# Editing a nanobody against a Nitrospirota PIN domain protein

The target is a PIN domain-containing protein from Nitrospirota.

Target sequence: MVIIDTGPIVAFFDESEPSHEICKSTLKKIKVPLLTSWPVLTESFYLLGDWRKGQSELWDFIIAGGLNVYDIPSSDFGRLRDLMEKYSDKPMDLADATLVLIAEIQKIKTVFTLDRDDFYLYRPKHFTHFNIIPG

Starting nanobody, numbered sequentially rather than by an antibody scheme: EVQLVESGGGLVQTGDSLRLSCAASGSNLVQWAEAWFRQAPGKQRELVARVQVSVSGQYADFAKVRFTISRDTAKQTVYLQMSSLRPEDTAVYYCAVIRSVMLYWGQGTQVTVSS

All structures and binding outcomes here are computer predictions, not measurements.

## Design 1: E34D and Q52Y

Combining E34D in CDR1 with Q52Y in CDR2 gives lower predicted affinity than the starting nanobody. Binder E34 has no steady target contact, but Q52 hydrogen-bonds to target N68 and the backbone of G65. The edited nanobody cannot be placed reliably on the target. A bulky tyrosine may be unable to reproduce the glutamine's bonds, though E34D could also contribute.

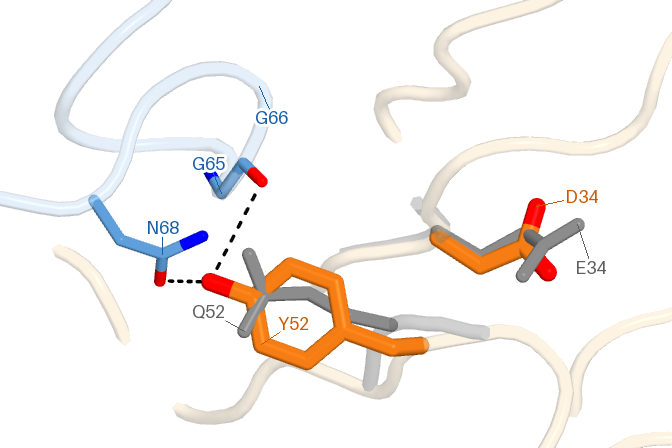
Q52Y and E34D, with old side chains in gray, new ones in orange, and target G65, G66 and N68 in blue. These views use one predicted model apiece and draw its polar contacts as dashes; the description keeps to bonds found in a majority of the models.

## Design 2: V101D and L103V

With V101D and L103V in CDR3, predicted affinity is lower than at the start. Originally, binder V101 rests against target L27, and binder L103 against target D60. The new contacts are too uncertain to describe. Burying a carboxylate beside a leucine could be costly, as could shortening residue 103, and this pair does not separate the two.

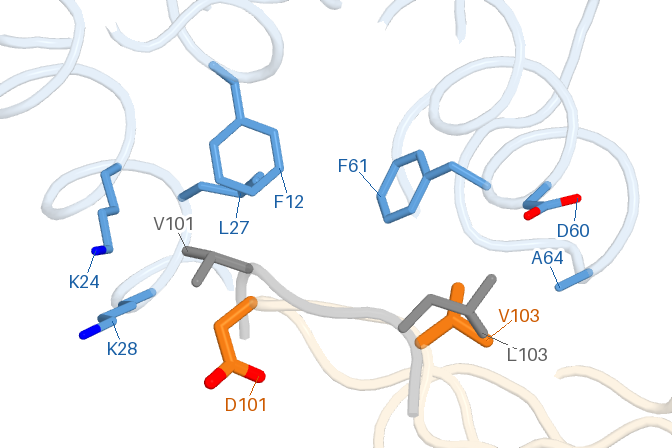
V101D and L103V, with target residues including L27, D60 and F61.

## Design 3: R50L and I98W

R50L in CDR2 and I98W in CDR3 together lower predicted affinity relative to the start. Binder R50 donates hydrogen bonds to the backbone of target I62 and I63, while binder I98 fits against target F61, A64 and G66. No dependable binding arrangement emerges after the edits. Leucine's side chain cannot make those bonds, and tryptophan may crowd the space that isoleucine fills.

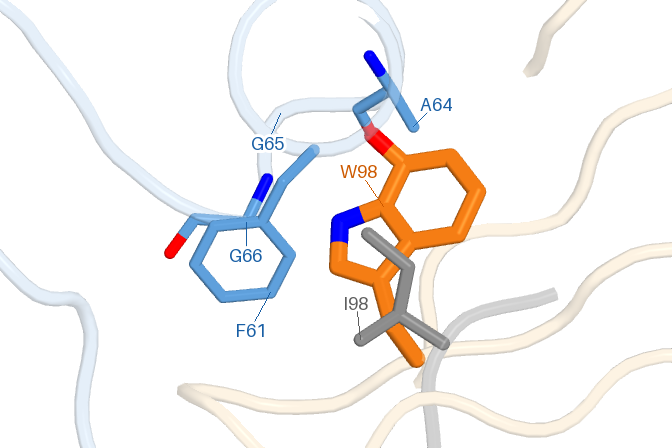
I98W, with target F61, A64, G65 and G66.

## Design 4: A33T and R50T

Predicted affinity is lower than the starting design's when A33T in CDR1 accompanies R50T. Both original residues lie against target G65, and where the threonines would sit is unclear. Threonine can hydrogen-bond, but is probably too short to reach the backbone that R50 holds. At binder position 33, its branching might hinder a close approach to the glycine.

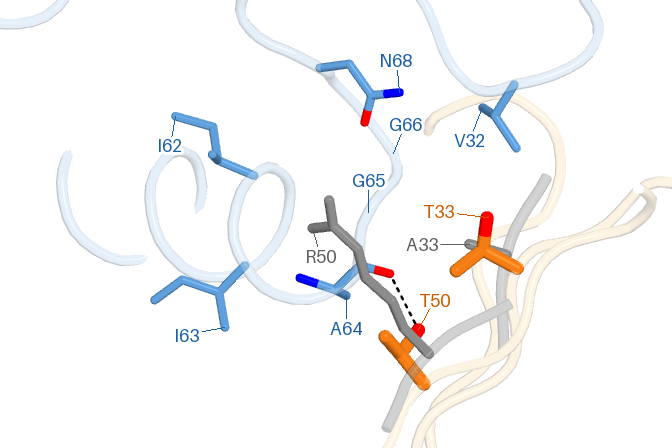
R50T and A33T, with target residues including I62, I63 and G65.

## Design 5: A35P and I98V

Pairing A35P in CDR1 with I98V yields lower predicted affinity, so the starting nanobody remains the best design so far. Binder A35 only grazes target A64, which binder I98 also contacts. The edited complex is too uncertain to interpret. Proline removes a backbone hydrogen-bond donor and could distort the nanobody, while valine offers less nonpolar surface to target F61.

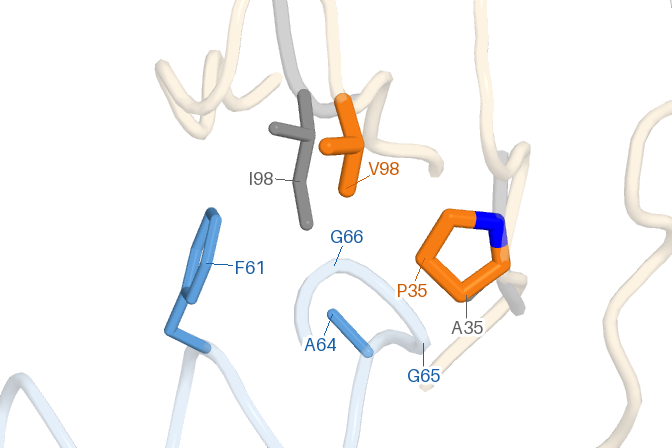
I98V and A35P, with target F61, A64, G65 and G66.

## Design 6: V30N and V101F

With V30N in CDR1 and V101F in CDR3, predicted affinity is higher than at the start. Where binder V101 touches only target L27, F101 reaches F12, L27, L34 and F61. Binder N30 just brushes target K31, whereas V30 has no steady partner.

Reaching further into this largely nonpolar patch is a plausible source of the gain, although V30N is not tested alone. Both edits carry forward into the new best design so far.

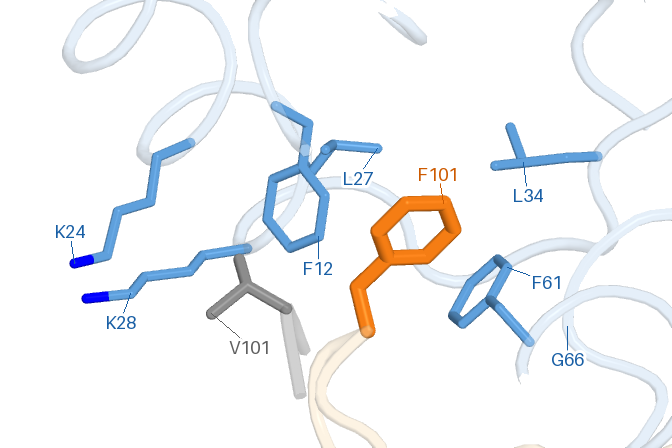
V101F, with target residues including F12, L27, L34 and F61.

## Design 7: S100E and M102L

Adding S100E and M102L in CDR3 gives higher predicted affinity than design 6. Binder S100 hardly meets target K28, but the longer, negatively charged E100 lies against that lysine and forms a salt bridge with it. Binder L102 keeps methionine's contact with target F12. Meanwhile, target A64 gains contact with binder R50 and loses it with I98.

The charge pairing may explain the gain, though the less flexible leucine could help too. Both edits stay, making this the best design so far.

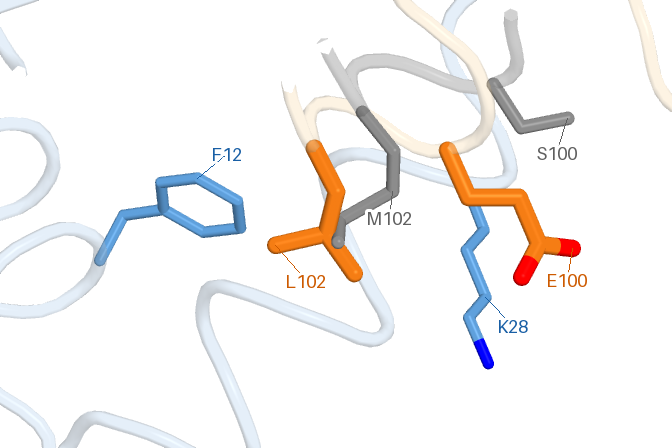
S100E and M102L, with target F12 and K28.

## Design 8: W32S and L103V

W32S in CDR1, together with L103V, leaves predicted affinity far lower than in design 7. There, binder W32 spreads across the target loop from I30 to L34 and hydrogen-bonds to the backbone of G66. Serine keeps no steady contact. Binder V53 also loses target P33, and binder E100 loses its salt bridge to target K28.

Binder V103 still touches target D60 and adds F61, and binder I98 gains target A64 and G66. Losing the broad indole ring therefore looks like the larger problem, but neither edit is isolated.

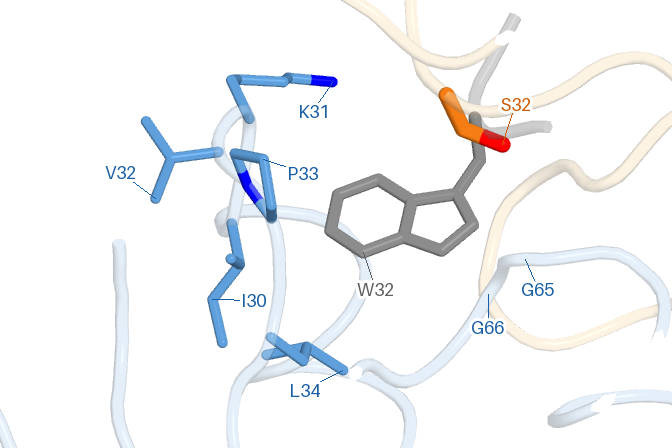
W32S, with the target's I30 to L34 loop, G65 and G66.

## Design 9: R50E and L102I

Against design 7, predicted affinity is far lower with R50E and L102I. Beforehand, binder R50 bonds to the backbone of target I62 and I63 and lies against A64 and G65, while binder L102 meets target F12. Afterward, the nanobody has no well-defined placement. Reversing a charge is more drastic than moving a methyl branch, but this design alone cannot divide the blame.

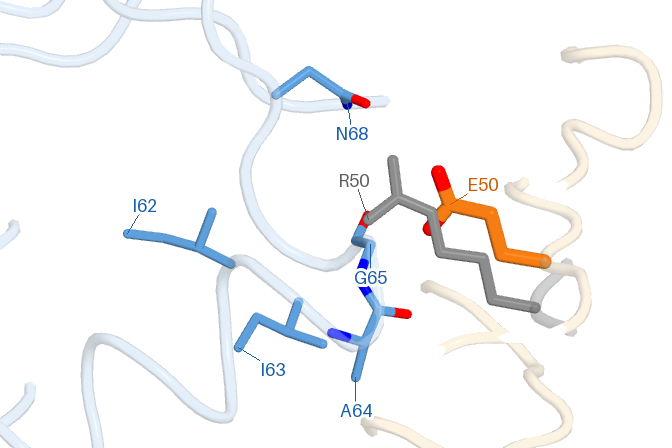
R50E, with target I62, I63, A64, G65 and N68.

## Design 10: R50E

On its own, R50E makes predicted affinity far lower than in design 7, so a large loss does not require L102I. No reliable complex is available to inspect, but the old contacts suggest a reason. Target I62 and I63 lie near the end of a helix, where backbone carbonyls are free to accept hydrogen bonds. Arginine supplies donors and positive charge, whereas glutamate would face those oxygens with negative charge.

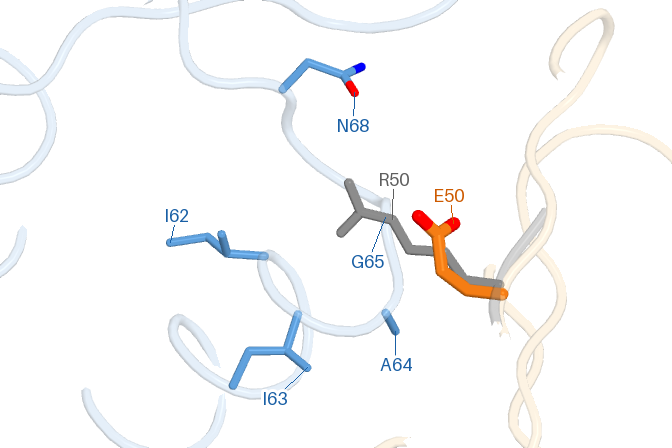
R50E, with the target stretch from I62 to G65, and N68.

## Design 11: F101R and L103S

F101R plus L103S results in far lower predicted affinity than design 7. The edits remove the ring that contacts target F12, L27, L34 and F61, along with the leucine beside target D60. Neither replacement can be located with confidence. Arginine's charge may be hard to accommodate in that patch, and serine offers little packing surface.

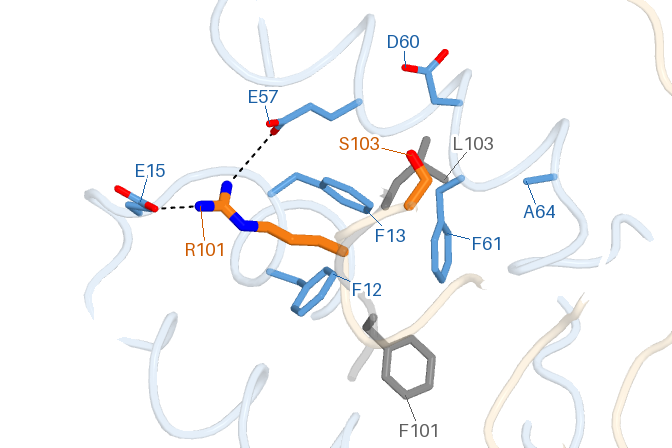
F101R and L103S, with target residues including F12, E57, D60 and F61.

## Design 12: L103S

When L103S is the only edit to design 7, predicted affinity is far lower. The previous loss therefore cannot be pinned on F101R. Binder L103 lies against target D60, and the serine version has no trustworthy docked structure. That modest contact does not fully explain so large a drop, so leucine may also support the shape of CDR3.

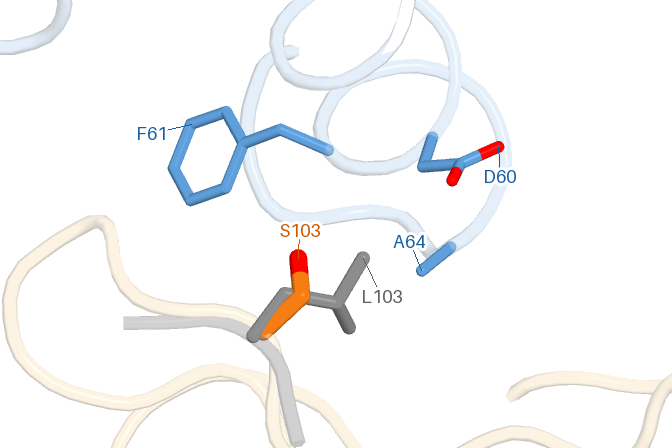
L103S, with target D60, F61 and A64.

## Design 13: E34F and L103F

Introducing E34F and L103F sends predicted affinity far lower than design 7's. Binder E34 only skims target A64, and binder L103 sits against target D60. How the rings would meet the target is unresolved. Either might crowd the interface or disturb the nanobody's loops, so the result does not rule out each edit separately.

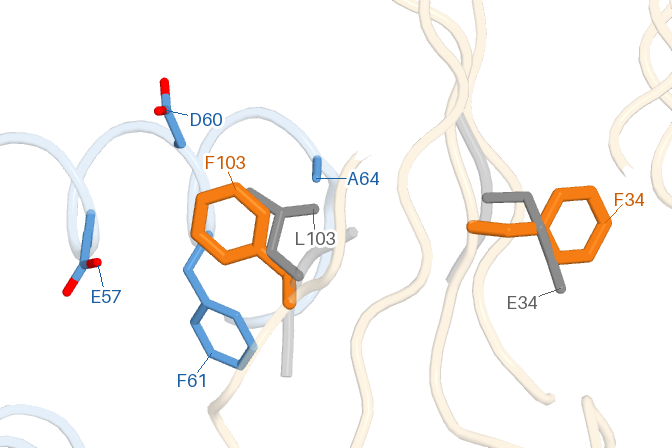
L103F and E34F, with target E57, D60, F61 and A64.

## Design 14: R50K

Predicted affinity is lower with R50K than in design 7. Lysine keeps the positive charge, but makes only glancing contact with target I62 through G65, and the backbone hydrogen bonds disappear. Charge alone seems insufficient. Arginine's longer reach and flat guanidinium group probably let it bridge neighboring carbonyls in a way lysine does not.

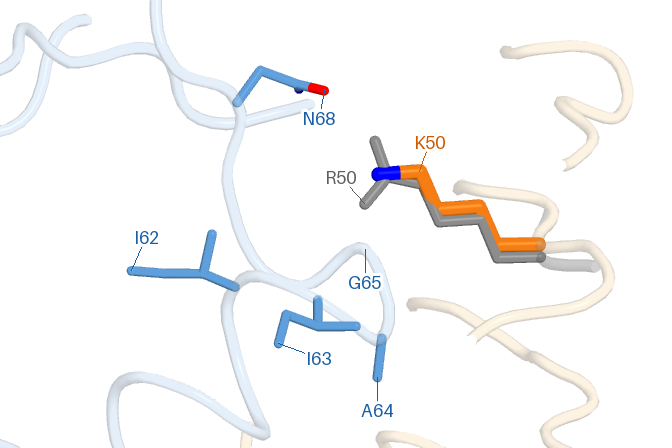
R50K, with target I62, I63, A64, G65 and N68.

## Design 15: F101L

The single edit F101L lowers predicted affinity relative to design 7. Leucine retains contact with target F12, L27 and F61 but no longer reaches L34, and binder R50 loses its packing against target A64. Being hydrophobic is apparently not enough at position 101, and contact with target L34 may matter.

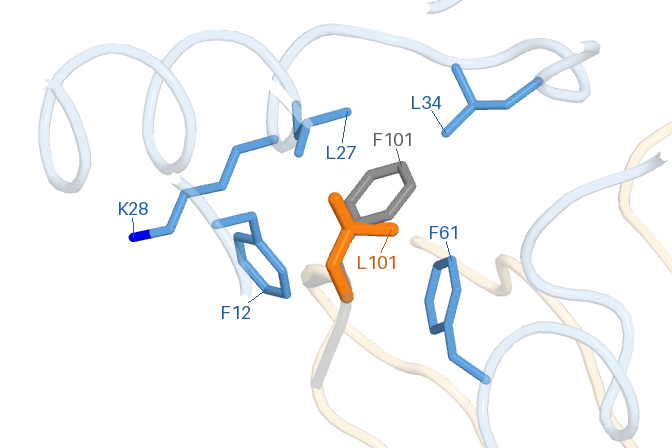
F101L, with target F12, L27, K28, L34 and F61.

## Design 16: W32L and Q52D

With W32L and Q52D, predicted affinity is far lower than in design 7. Neither new residue holds a steady contact, so the binder gives up tryptophan's hold on the target's I30 to L34 loop and G66, plus glutamine's bonds to target G65 and N68. The salt bridge to target K28 also goes. Binder F101 trades target F12 for I30, and binder I98 gains target A64. Both replacements may be too short for their sites, but their shares of the loss are unknown.

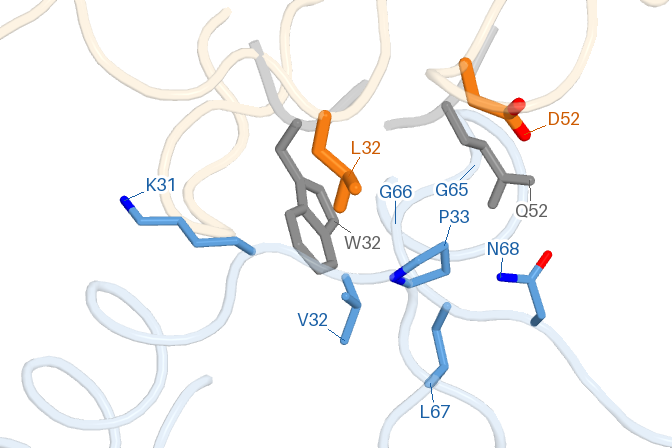
W32L and Q52D, with target residues including V32, P33, G65 and N68.

## Design 17: F101N

The single edit F101N gives higher predicted affinity than design 7 and is kept. Asparagine gives up the ring's contacts with target F12 and F61, but stays against L27 and L34 and adds hydrogen bonds to the backbone of L27 and I30. Binder L103 picks up target F61, while binder W32 loses target I30 and L34 and its bond to G66.

This nonpolar patch also offers backbone groups where a helix gives way to a loop. A neutral amide that pairs with them plausibly outweighs the lost contacts.

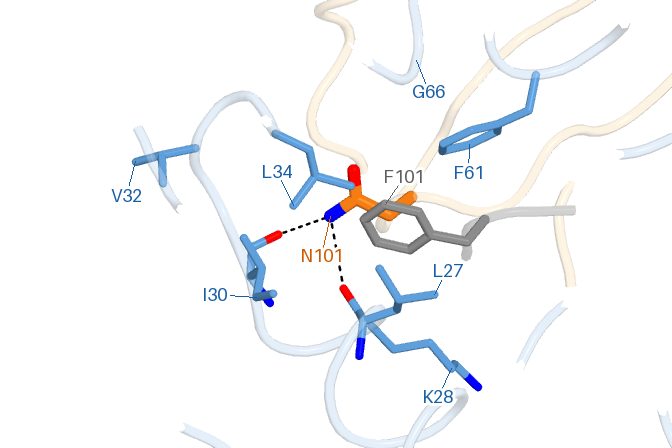
F101N, with target residues including L27, I30, L34 and F61.

## The final design: V30N, S100E, V101N and M102L

Design 17 is the best overall. Its predicted affinity is far higher than the starting nanobody's, and its interface is modelled with moderate confidence.

Final sequence: EVQLVESGGGLVQTGDSLRLSCAASGSNLNQWAEAWFRQAPGKQRELVARVQVSVSGQYADFAKVRFTISRDTAKQTVYLQMSSLRPEDTAVYYCAVIRENLLYWGQGTQVTVSS

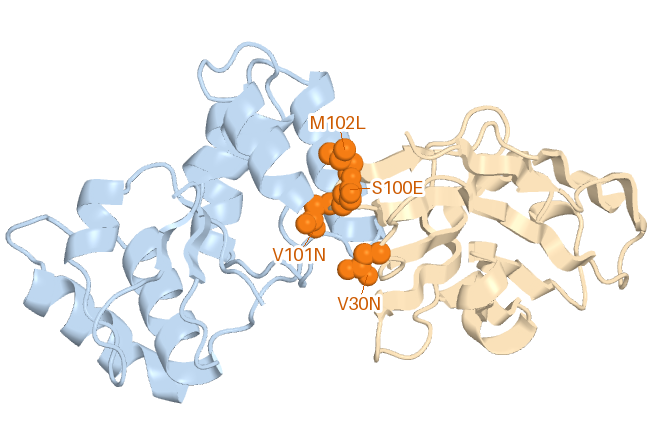
The final complex, with the target in pale blue, the binder in pale orange, and side chains that differ from the start as orange spheres.

## What this target wants from a binder

The predictions favor side chains that hydrogen-bond to the target's backbone: binder R50 to target I62 and I63, and binder N101 to target L27 and I30. Single edits support both choices. Binder Q52 plays a similar part at target G65 and N68, although it is only changed in pairs.

Around these bonds, the favored design has a broad aromatic W32 against target P33 and G66, an aliphatic I98 against target F61 and A64, and L103 against target D60 and F61. Small alanines at binder positions 33 and 35 sit by target G65 and A64. The unedited framework adds F37 and L47 on target I63, with W105 and an R45 salt bridge at target D60.

Binder E100 and L102 are favored as a pair, placing an acid near the target's lysines and a leucine on target F12. The final salt bridge is to target K31 rather than K28, so the exact partner may be flexible.

The predictions argue against glutamate or even lysine at binder position 50, serine at 103 and leucine at 101. With less certainty, because the edits come in pairs, they also discourage shrinking W32, replacing Q52 or I98, and putting a charge at 101.